Interviewer: The target is a DUF3785 domain-containing protein.

Its sequence is: MSLYKFIYDDKEYLLKEENCSALINDEENPVQGVSISKIIDILNEAEEVDFDVEYYQEACPLCLEGVKEKKKFFPFLEYHFYIFSKDGEYVISNISVDYKGLSFNKLSRANKVDNSYIVSVIICENCQDYIVQIENCIV

The starting minibinder is: GLPMEQVEHDEAEKVADALLKAAKIDFNKNVRVRVLRSGNFYYVWYRDDKGTEYLYRAPVDDLKDFKLLEKREQ

Backbone model:
């Protein structure tokens, strides 16, 4: 069972399959070959992953932290990266070591990839429940 | 890029609230903001429910003076 671990603001976060509440694959152009386990593998293979805080207007649906205090904004940690596909199947990520010295355009000209997606990992600061969102994009 | 720093949660919440009021932004489930500081300015990324991103800037000492710097379509 794979996991990804990182430290943010002196707190340890653990990304495991069991605390992921959703994988939201692009509805119009879903990509195949990308599971939560695969996302965790990609993160572990990356040289540098830097989560930042983003503020949402809705509380974490699992723990509801901040609702009793009547807060207007709720902090989540987010990280975004790209993945590239060929014929609807995952090929490589821009954060993979194998991507060093490459680009989408170089891979596309070599007929190795034909589509791109932004992957967003969104983690509740309080309970560490997280979701992964995959959205078709242009790079 | 320019060196931009995260701010404390209470500070970020104040700045985000000020932006939403100044720009008359309607609330919804998919709205999110990211608050950064560089020098004497706050920079606020706002993402609406259609995925369009907006970059606003205000002086740290005048949170009524937000200016839209950039708009990015999804």

Designer: All structures and binding outcomes here are predictions from modelled complexes, not measurements.

Interviewer: Does p.Leu20Glu, in the binder's first helix, make it a better binder?

Designer: No, a worse one, by prediction. The swap trades a hydrophobic side chain for an acid, but neither version can be placed reliably on the target, so contacts offer no explanation. The starting design remains the current lead.

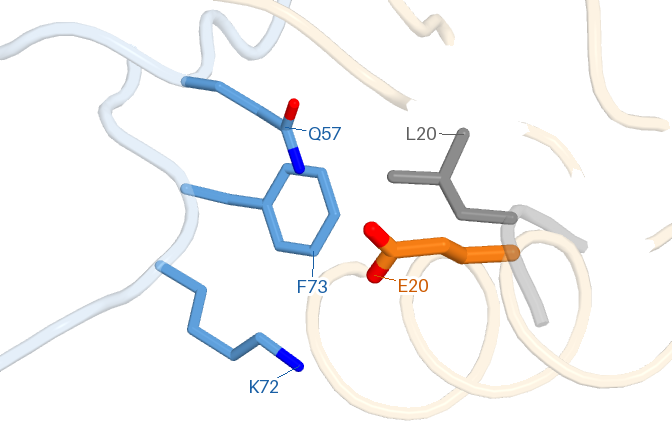
The p.Leu20Glu swap, with the old side chain gray, the new one orange, and target Gln57, Lys72 and Phe73 blue. Dashes in these pictures mark polar contacts in a single prediction; the discussion ignores those that don't recur across predictions.

Interviewer: Do p.Arg32Lys and p.Leu36Lys, together in the binder's first strand, weaken the interaction?

Designer: No, the predicted interaction tightens greatly, and the binder now has a well-defined placement. Its Lys32 lies against target Glu54, Tyr56 and Glu78, forming a salt bridge with Glu78, while its Lys36 pairs with target Asp52. Positive charges plausibly suit these acidic target strands, though this trial cannot divide the credit. Both swaps enter the current lead.

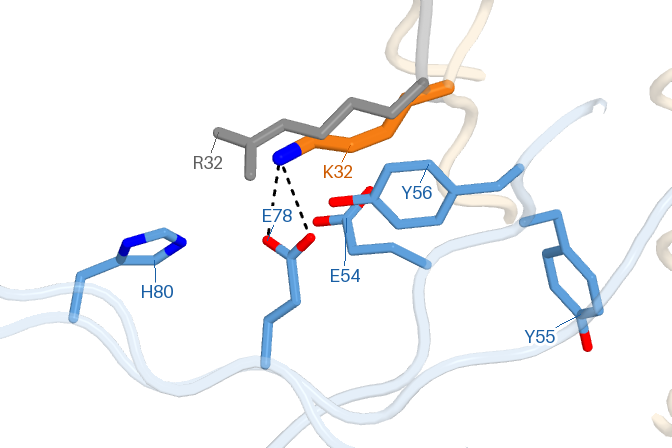
The p.Arg32Lys swap with target Glu54, Tyr56 and Glu78.

Interviewer: Should p.Asp17Glu, in the first helix, be considered a gain-of-binding variant?

Designer: No, it is predicted to lose binding. Either acid forms a salt bridge with Lys72 in a target loop, so the contacts don't explain why the longer one fares worse. The binder keeps Asp17.

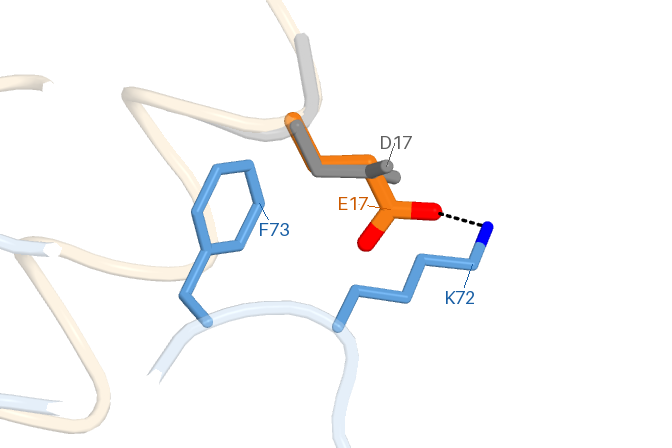
The p.Asp17Glu swap with target Lys72 and Phe73.

Interviewer: Classify the effect of p.Glu13Asn, in the same helix, on affinity: enhancing, neutral or detrimental?

Designer: About neutral, as modelled. Binder Glu13 rests against target Tyr55 and Phe73. Asparagine leaves Tyr55, stays against Phe73, and hydrogen-bonds to the target backbone at Lys72 and Phe73. Binder Gln6 also picks up target Val53 and Tyr55. Gains and losses may cancel, and the current lead keeps Glu13.

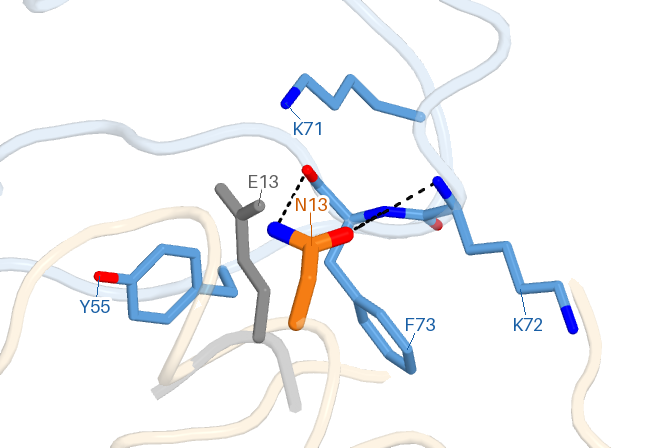
The p.Glu13Asn swap with target Tyr55, Lys72 and Phe73.

Interviewer: How does p.Val33Ile, in the first strand, alter the interaction?

Designer: The predicted interaction is enhanced. Both residues make a backbone-to-backbone hydrogen bond with target Tyr55, and both have the branched shape that suits a strand. Yet isoleucine loses valine's packing against target Tyr55 and Phe73, so the contacts don't account for the gain. Ile33 joins the current lead.

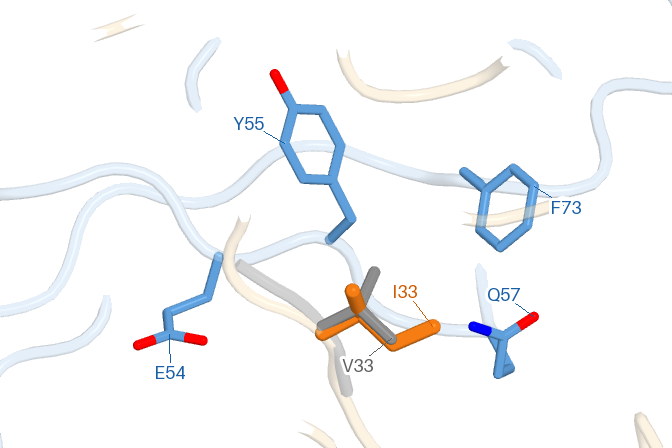
The p.Val33Ile swap with target Tyr55 and Phe73.

Interviewer: Do p.Ala16Leu in the helix and p.Arg34Lys in the strand make a better binder?

Designer: No, the pair is predicted to make a worse one. Binder Leu16 adds target Tyr55 to alanine's contact with Phe73. Binder Lys34 retains arginine's packing and salt bridge with target Glu54 and also pairs with Asp52. However, binder His9 and Glu13 lose their packing against target Tyr55, and Glu13 leaves Phe73 too. The helix may sit less well, though neither swap can be blamed alone. Neither is kept.

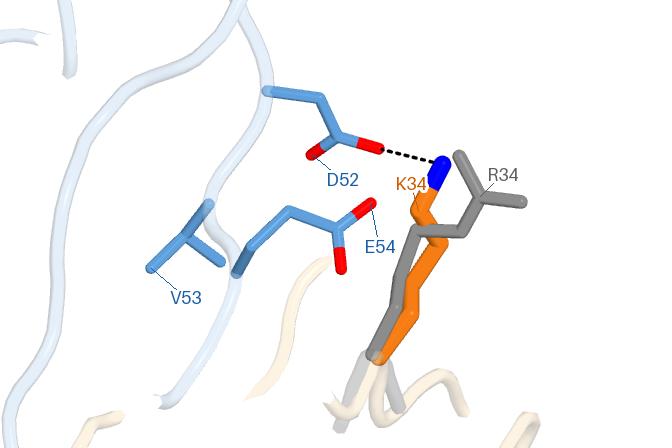
The p.Arg34Lys swap with target Asp52, Val53 and Glu54.

Interviewer: Does p.Asn30His, in a binder loop, combined with p.Arg34Ile weaken the interaction?

Designer: Yes, the prediction is a much weaker interaction. In the current lead, Asn30 grazes target Gln57 and Arg34 forms a salt bridge with target Glu54. The variant has no dependable placement. Isoleucine cannot supply that charge pair, which may contribute, but histidine's share is unknown. Both swaps are dropped.

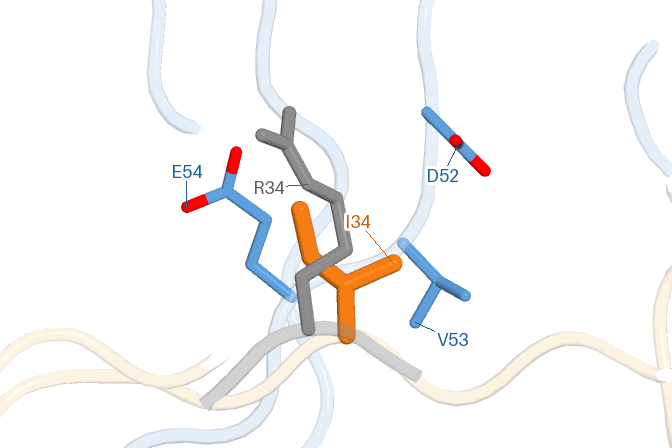
The p.Arg34Ile swap with target Asp52, Val53 and Glu54.

Interviewer: Is p.Ile33Arg a gain-of-binding variant?

Designer: No, it shows a large loss of predicted binding. Binder Ile33 shares a backbone hydrogen bond with target Tyr55, whereas with arginine the complex becomes uncertain. A long, charged side chain probably fits poorly beside target Tyr55 and Phe73, even though its strand neighbours carry positive charges. Adjacent strand residues point in opposite directions and so meet different surroundings. Ile33 stays.

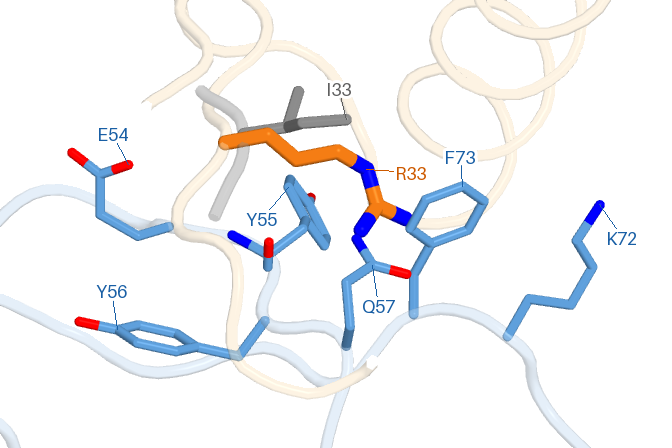
The p.Ile33Arg variant laid onto the earlier design's pose, with target Tyr55, Gln57 and Phe73.

Interviewer: Is p.His9Asn, in the first helix, enhancing, neutral or detrimental?

Designer: Detrimental to computed affinity. Binder His9 hydrogen-bonds to target Tyr55 and Glu125 and nestles against both, as well as Pro75. Asparagine preserves the hydrogen bonds but packs only against Tyr55. That suggests the ring's shape matters along with its polar atoms, and His9 stays.

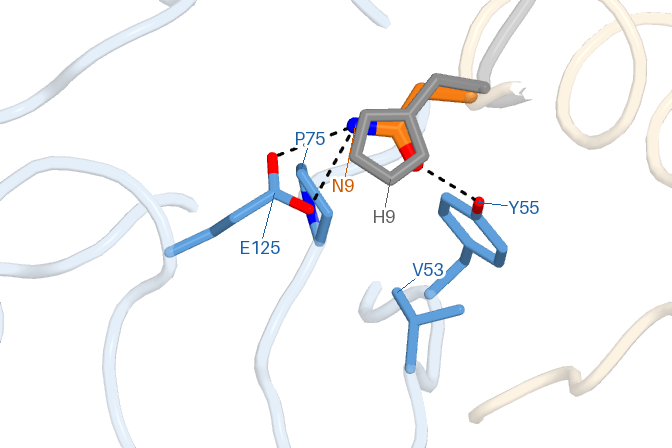
The p.His9Asn swap with target Tyr55, Pro75 and Glu125.

Interviewer: State how p.Asp17Leu and p.Lys32Tyr together alter the interaction.

Designer: The modelled interaction is greatly diminished. Binder Leu17 still touches target Phe73, and binder Tyr32 still lies against target Glu54 and Tyr56, but the salt bridges to target Lys72 and Glu78 are gone. Packing apparently cannot replace them, even with a new bridge from binder Asp10 to target Lys71. The swaps' effects can't be separated, and neither is kept.

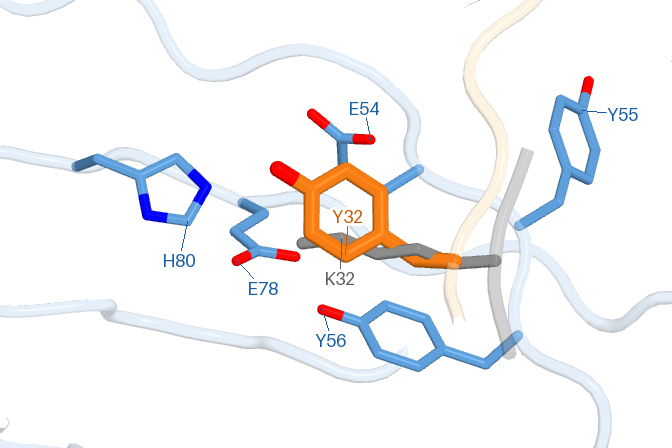
The p.Lys32Tyr swap with target Glu54, Tyr56 and Glu78.

Interviewer: Does p.Glu13Pro make this a better binder?

Designer: No, a far worse one in the prediction. Proline retains glutamate's contact with target Phe73 but not with Tyr55, and binder His9 loses its packing against target Tyr55 and Pro75. Proline lacks the backbone hydrogen that a helix uses for bonding, so it may distort this stretch. The current lead is unchanged.

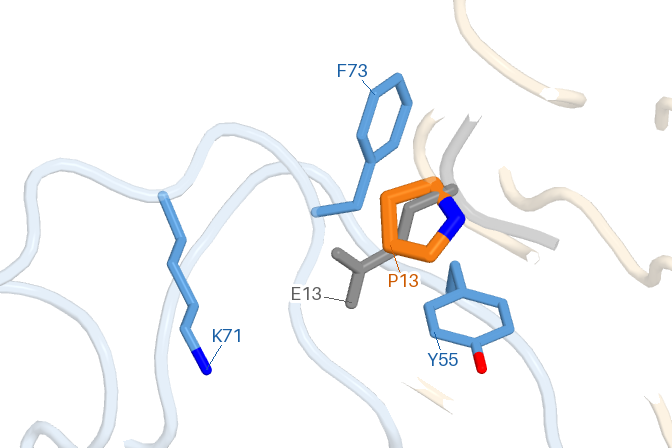
The p.Glu13Pro swap with target Tyr55, Lys71 and Phe73.

Interviewer: Do p.His9Val and p.Lys36His weaken the interaction?

Designer: Yes, they are predicted to weaken it severely, leaving the binder's position unresolved. Valine cannot make binder His9's side-chain hydrogen bonds to target Tyr55 and Glu125. Histidine, being mostly uncharged, is a poor substitute for lysine opposite target Asp52. Either loss could matter, and both swaps are set aside.

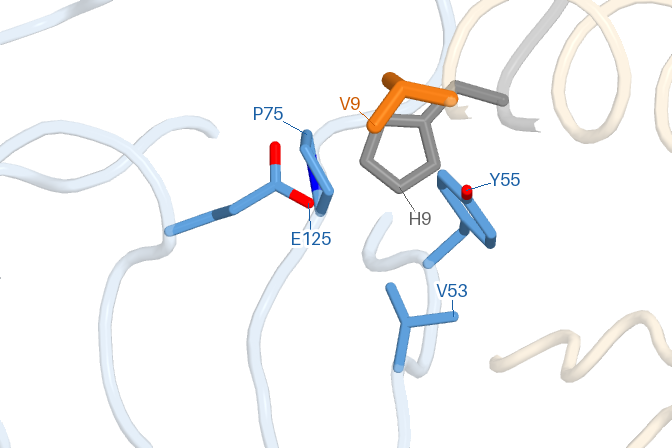
The p.His9Val swap with target Tyr55, Pro75 and Glu125.

Interviewer: Should p.Lys32Arg, which restores the starting residue, count as a gain-of-binding variant?

Designer: No, it loses predicted binding. Arginine keeps lysine's contacts with target Glu54, Tyr56 and Glu78 and even adds a salt bridge to Glu54, while the backbone of binder Lys29 bonds to target Gln57. Those contacts don't explain the decline. The trial does isolate position 32, suggesting that lysine there contributes to the earlier paired gain. It stays.

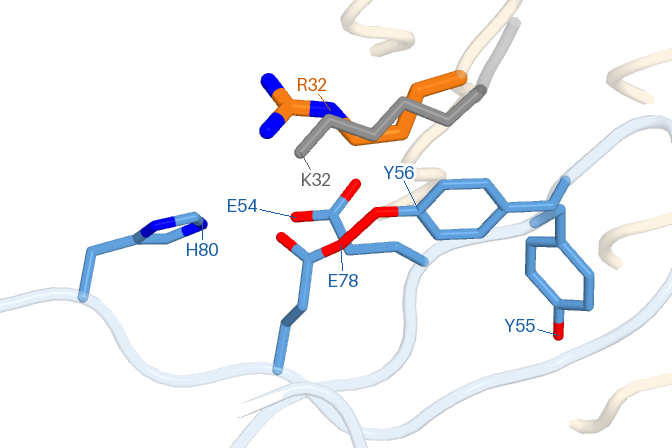
The p.Lys32Arg swap with target Glu54, Tyr56 and Glu78.

Interviewer: Classify p.Ala16Gln with p.Lys32Leu: enhancing, neutral or detrimental?

Designer: Strongly detrimental, as computed. In the current lead, Ala16 sits against target Phe73 and Lys32 pairs with target Glu78, but the variant yields no trustworthy arrangement. Glutamine may crowd the aromatic ring, and leucine cannot complement the acid. Their shares are unknown, and neither carries forward.

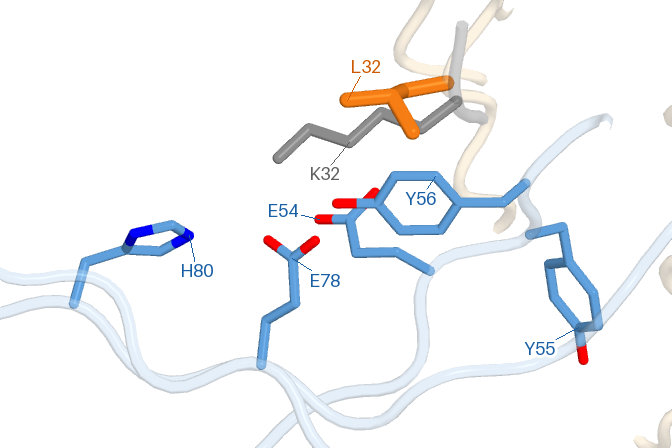
The p.Lys32Leu swap, with the variant laid onto the earlier design's pose beside target Glu54, Tyr56 and Glu78.

Interviewer: How does p.His9Trp alter the interaction?

Designer: It is sharply diminished in the model. Tryptophan spreads across target Tyr55, Glu65, Gly66, Lys71, Phe74 and Pro75 and bonds to the backbone of Phe73, but gives up histidine's hydrogen bonds to Tyr55 and Glu125. Binder Glu13, Asp17 and Lys32 each lose some packing, although binder Asp10 and Glu13 gain contacts with target Lys71. The bulky ring seems to shift the interface into a poorer fit, despite touching more of the target. His9 remains.

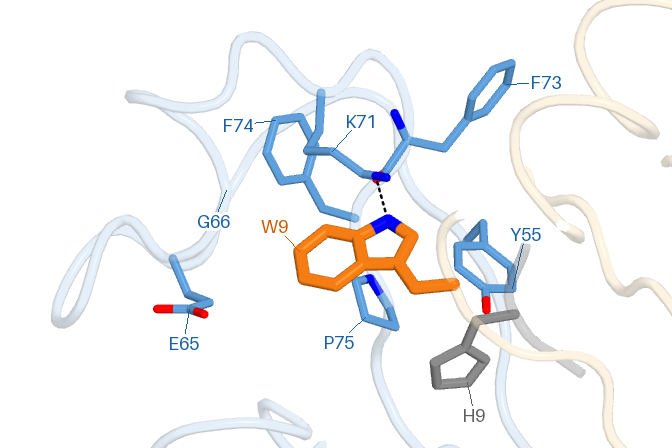
The p.His9Trp swap with target Tyr55, Glu65, Gly66, Lys71, Phe73, Phe74 and Pro75.

Interviewer: Does the loop swap p.Asn30Val make a better binder?

Designer: Yes, it is predicted to. Where asparagine only brushes target Gln57, binder Val30 makes a backbone hydrogen bond to it. Elsewhere, binder Gln6 meets target Val53, binder Asp10 pairs with target Lys71, and binder Ile33 reaches target Phe73, while binder Glu13 and Leu20 lose contact with target Tyr55 and Phe73, respectively. Valine's side chain cannot hydrogen-bond, so it may help by shaping the loop. Val30 joins the current lead.

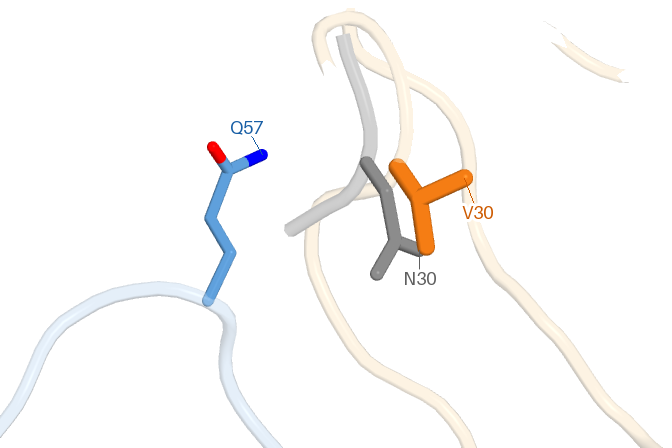
The p.Asn30Val swap with target Gln57.

Interviewer: On this background, do p.Glu13Pro and p.Asp17Glu weaken the interaction?

Designer: Yes, they weaken the modelled interaction. Binder Glu13 and Asp17 form salt bridges with target Lys71 and Lys72, respectively. Their replacements only pack, proline against target Tyr55 and Phe73, and glutamate against target Lys72 and Phe73. Binder Asp10 also loses its bridge to target Lys71. Poorer charge pairing with that loop is a plausible cause, and neither swap is kept.

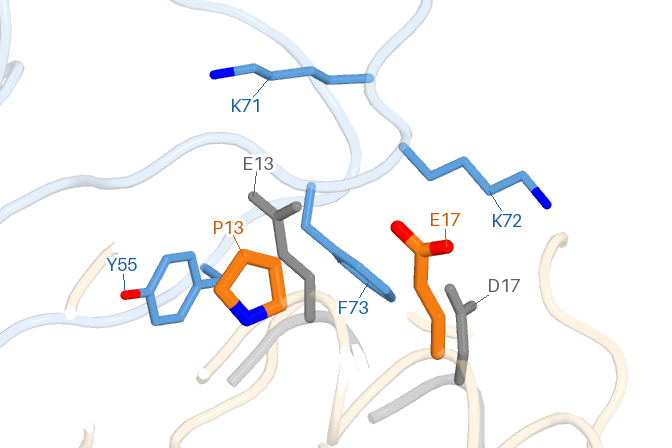
The p.Glu13Pro and p.Asp17Glu swaps with target Tyr55, Lys71, Lys72 and Phe73.

Interviewer: Should p.His9Met with p.Ile33Phe be considered a gain-of-binding variant?

Designer: No, it is expected to lose binding. Methionine touches target Tyr55 and Pro75 but lacks histidine's hydrogen bonds and its contacts with Val53 and Glu125. Phenylalanine retains isoleucine's contacts and adds packing against target Tyr55. Binder Asp10 and Glu13 lose their salt bridges to target Lys71. The polar losses may outweigh the added packing, so the current lead stands.

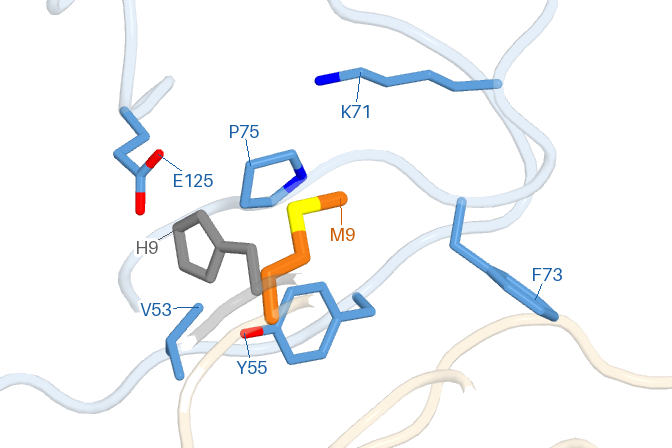
The p.His9Met swap with target Val53, Tyr55, Pro75 and Glu125.

Interviewer: With Val30 in the binder, is p.Lys32Arg enhancing, neutral or detrimental?

Designer: Detrimental again, by prediction. Arginine holds on to target Tyr56 and the salt bridge with Glu78, but loses lysine's packing against Glu54, and binder Asp10 no longer pairs with target Lys71. Since arginine also fares worse earlier without these losses, they are at best a partial explanation. Lys32 stays.

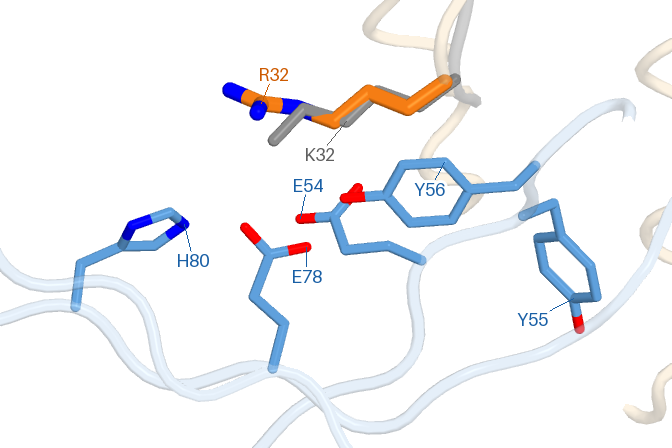
The p.Lys32Arg swap with target Glu54, Tyr56 and Glu78.

Interviewer: Which design ranks best overall?

Designer: The one carrying p.Asn30Val, p.Arg32Lys, p.Val33Ile and p.Leu36Lys. It is predicted to bind far better than the start, with a confidently modelled interface.

Its sequence is: GLPMEQVEHDEAEKVADALLKAAKIDFNKVVKIRVKRSGNFYYVWYRDDKGTEYLYRAPVDDLKDFKLLEKREQ

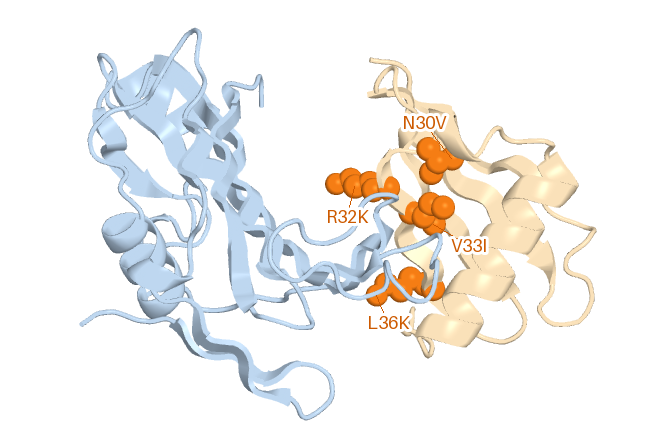
The whole final complex, with the target pale blue, the binder pale orange, and side chains that differ from the start as orange spheres.

Interviewer: What does this target want from a binder?

Designer: The predictions favor a strand whose positive charges face the target's acids: binder Lys32, Arg34 and Lys36 opposite target Glu78, Glu54 and Asp52, respectively. At binder position 33 they favor isoleucine, with its backbone bonded to target Tyr55 and its hydrophobic side chain against Phe73. In the preceding binder loop they favor Val30, whose backbone reaches target Gln57.

On the helix, they favor binder His9, a compact polar ring that both packs and hydrogen-bonds with target Tyr55 and Glu125. Binder Asp10, Glu13 and Asp17 supply negative charges for target Lys71 and Lys72, although asparagine at position 13 does about as well in an earlier design. Binder Gln6, Ala12, Ala16 and Phe27 complete the surface around target Val53, Tyr55 and Phe73, but no trial isolates their roles.

The predictions disfavor proline at binder position 13, arginine at 32 or 33, the longer acid at 17, and every tested replacement of His9. Paired swaps that remove a positive charge from the strand also fare far worse. Extra contacts alone are a poor guide, because the favored design matches charge and side-chain shape together.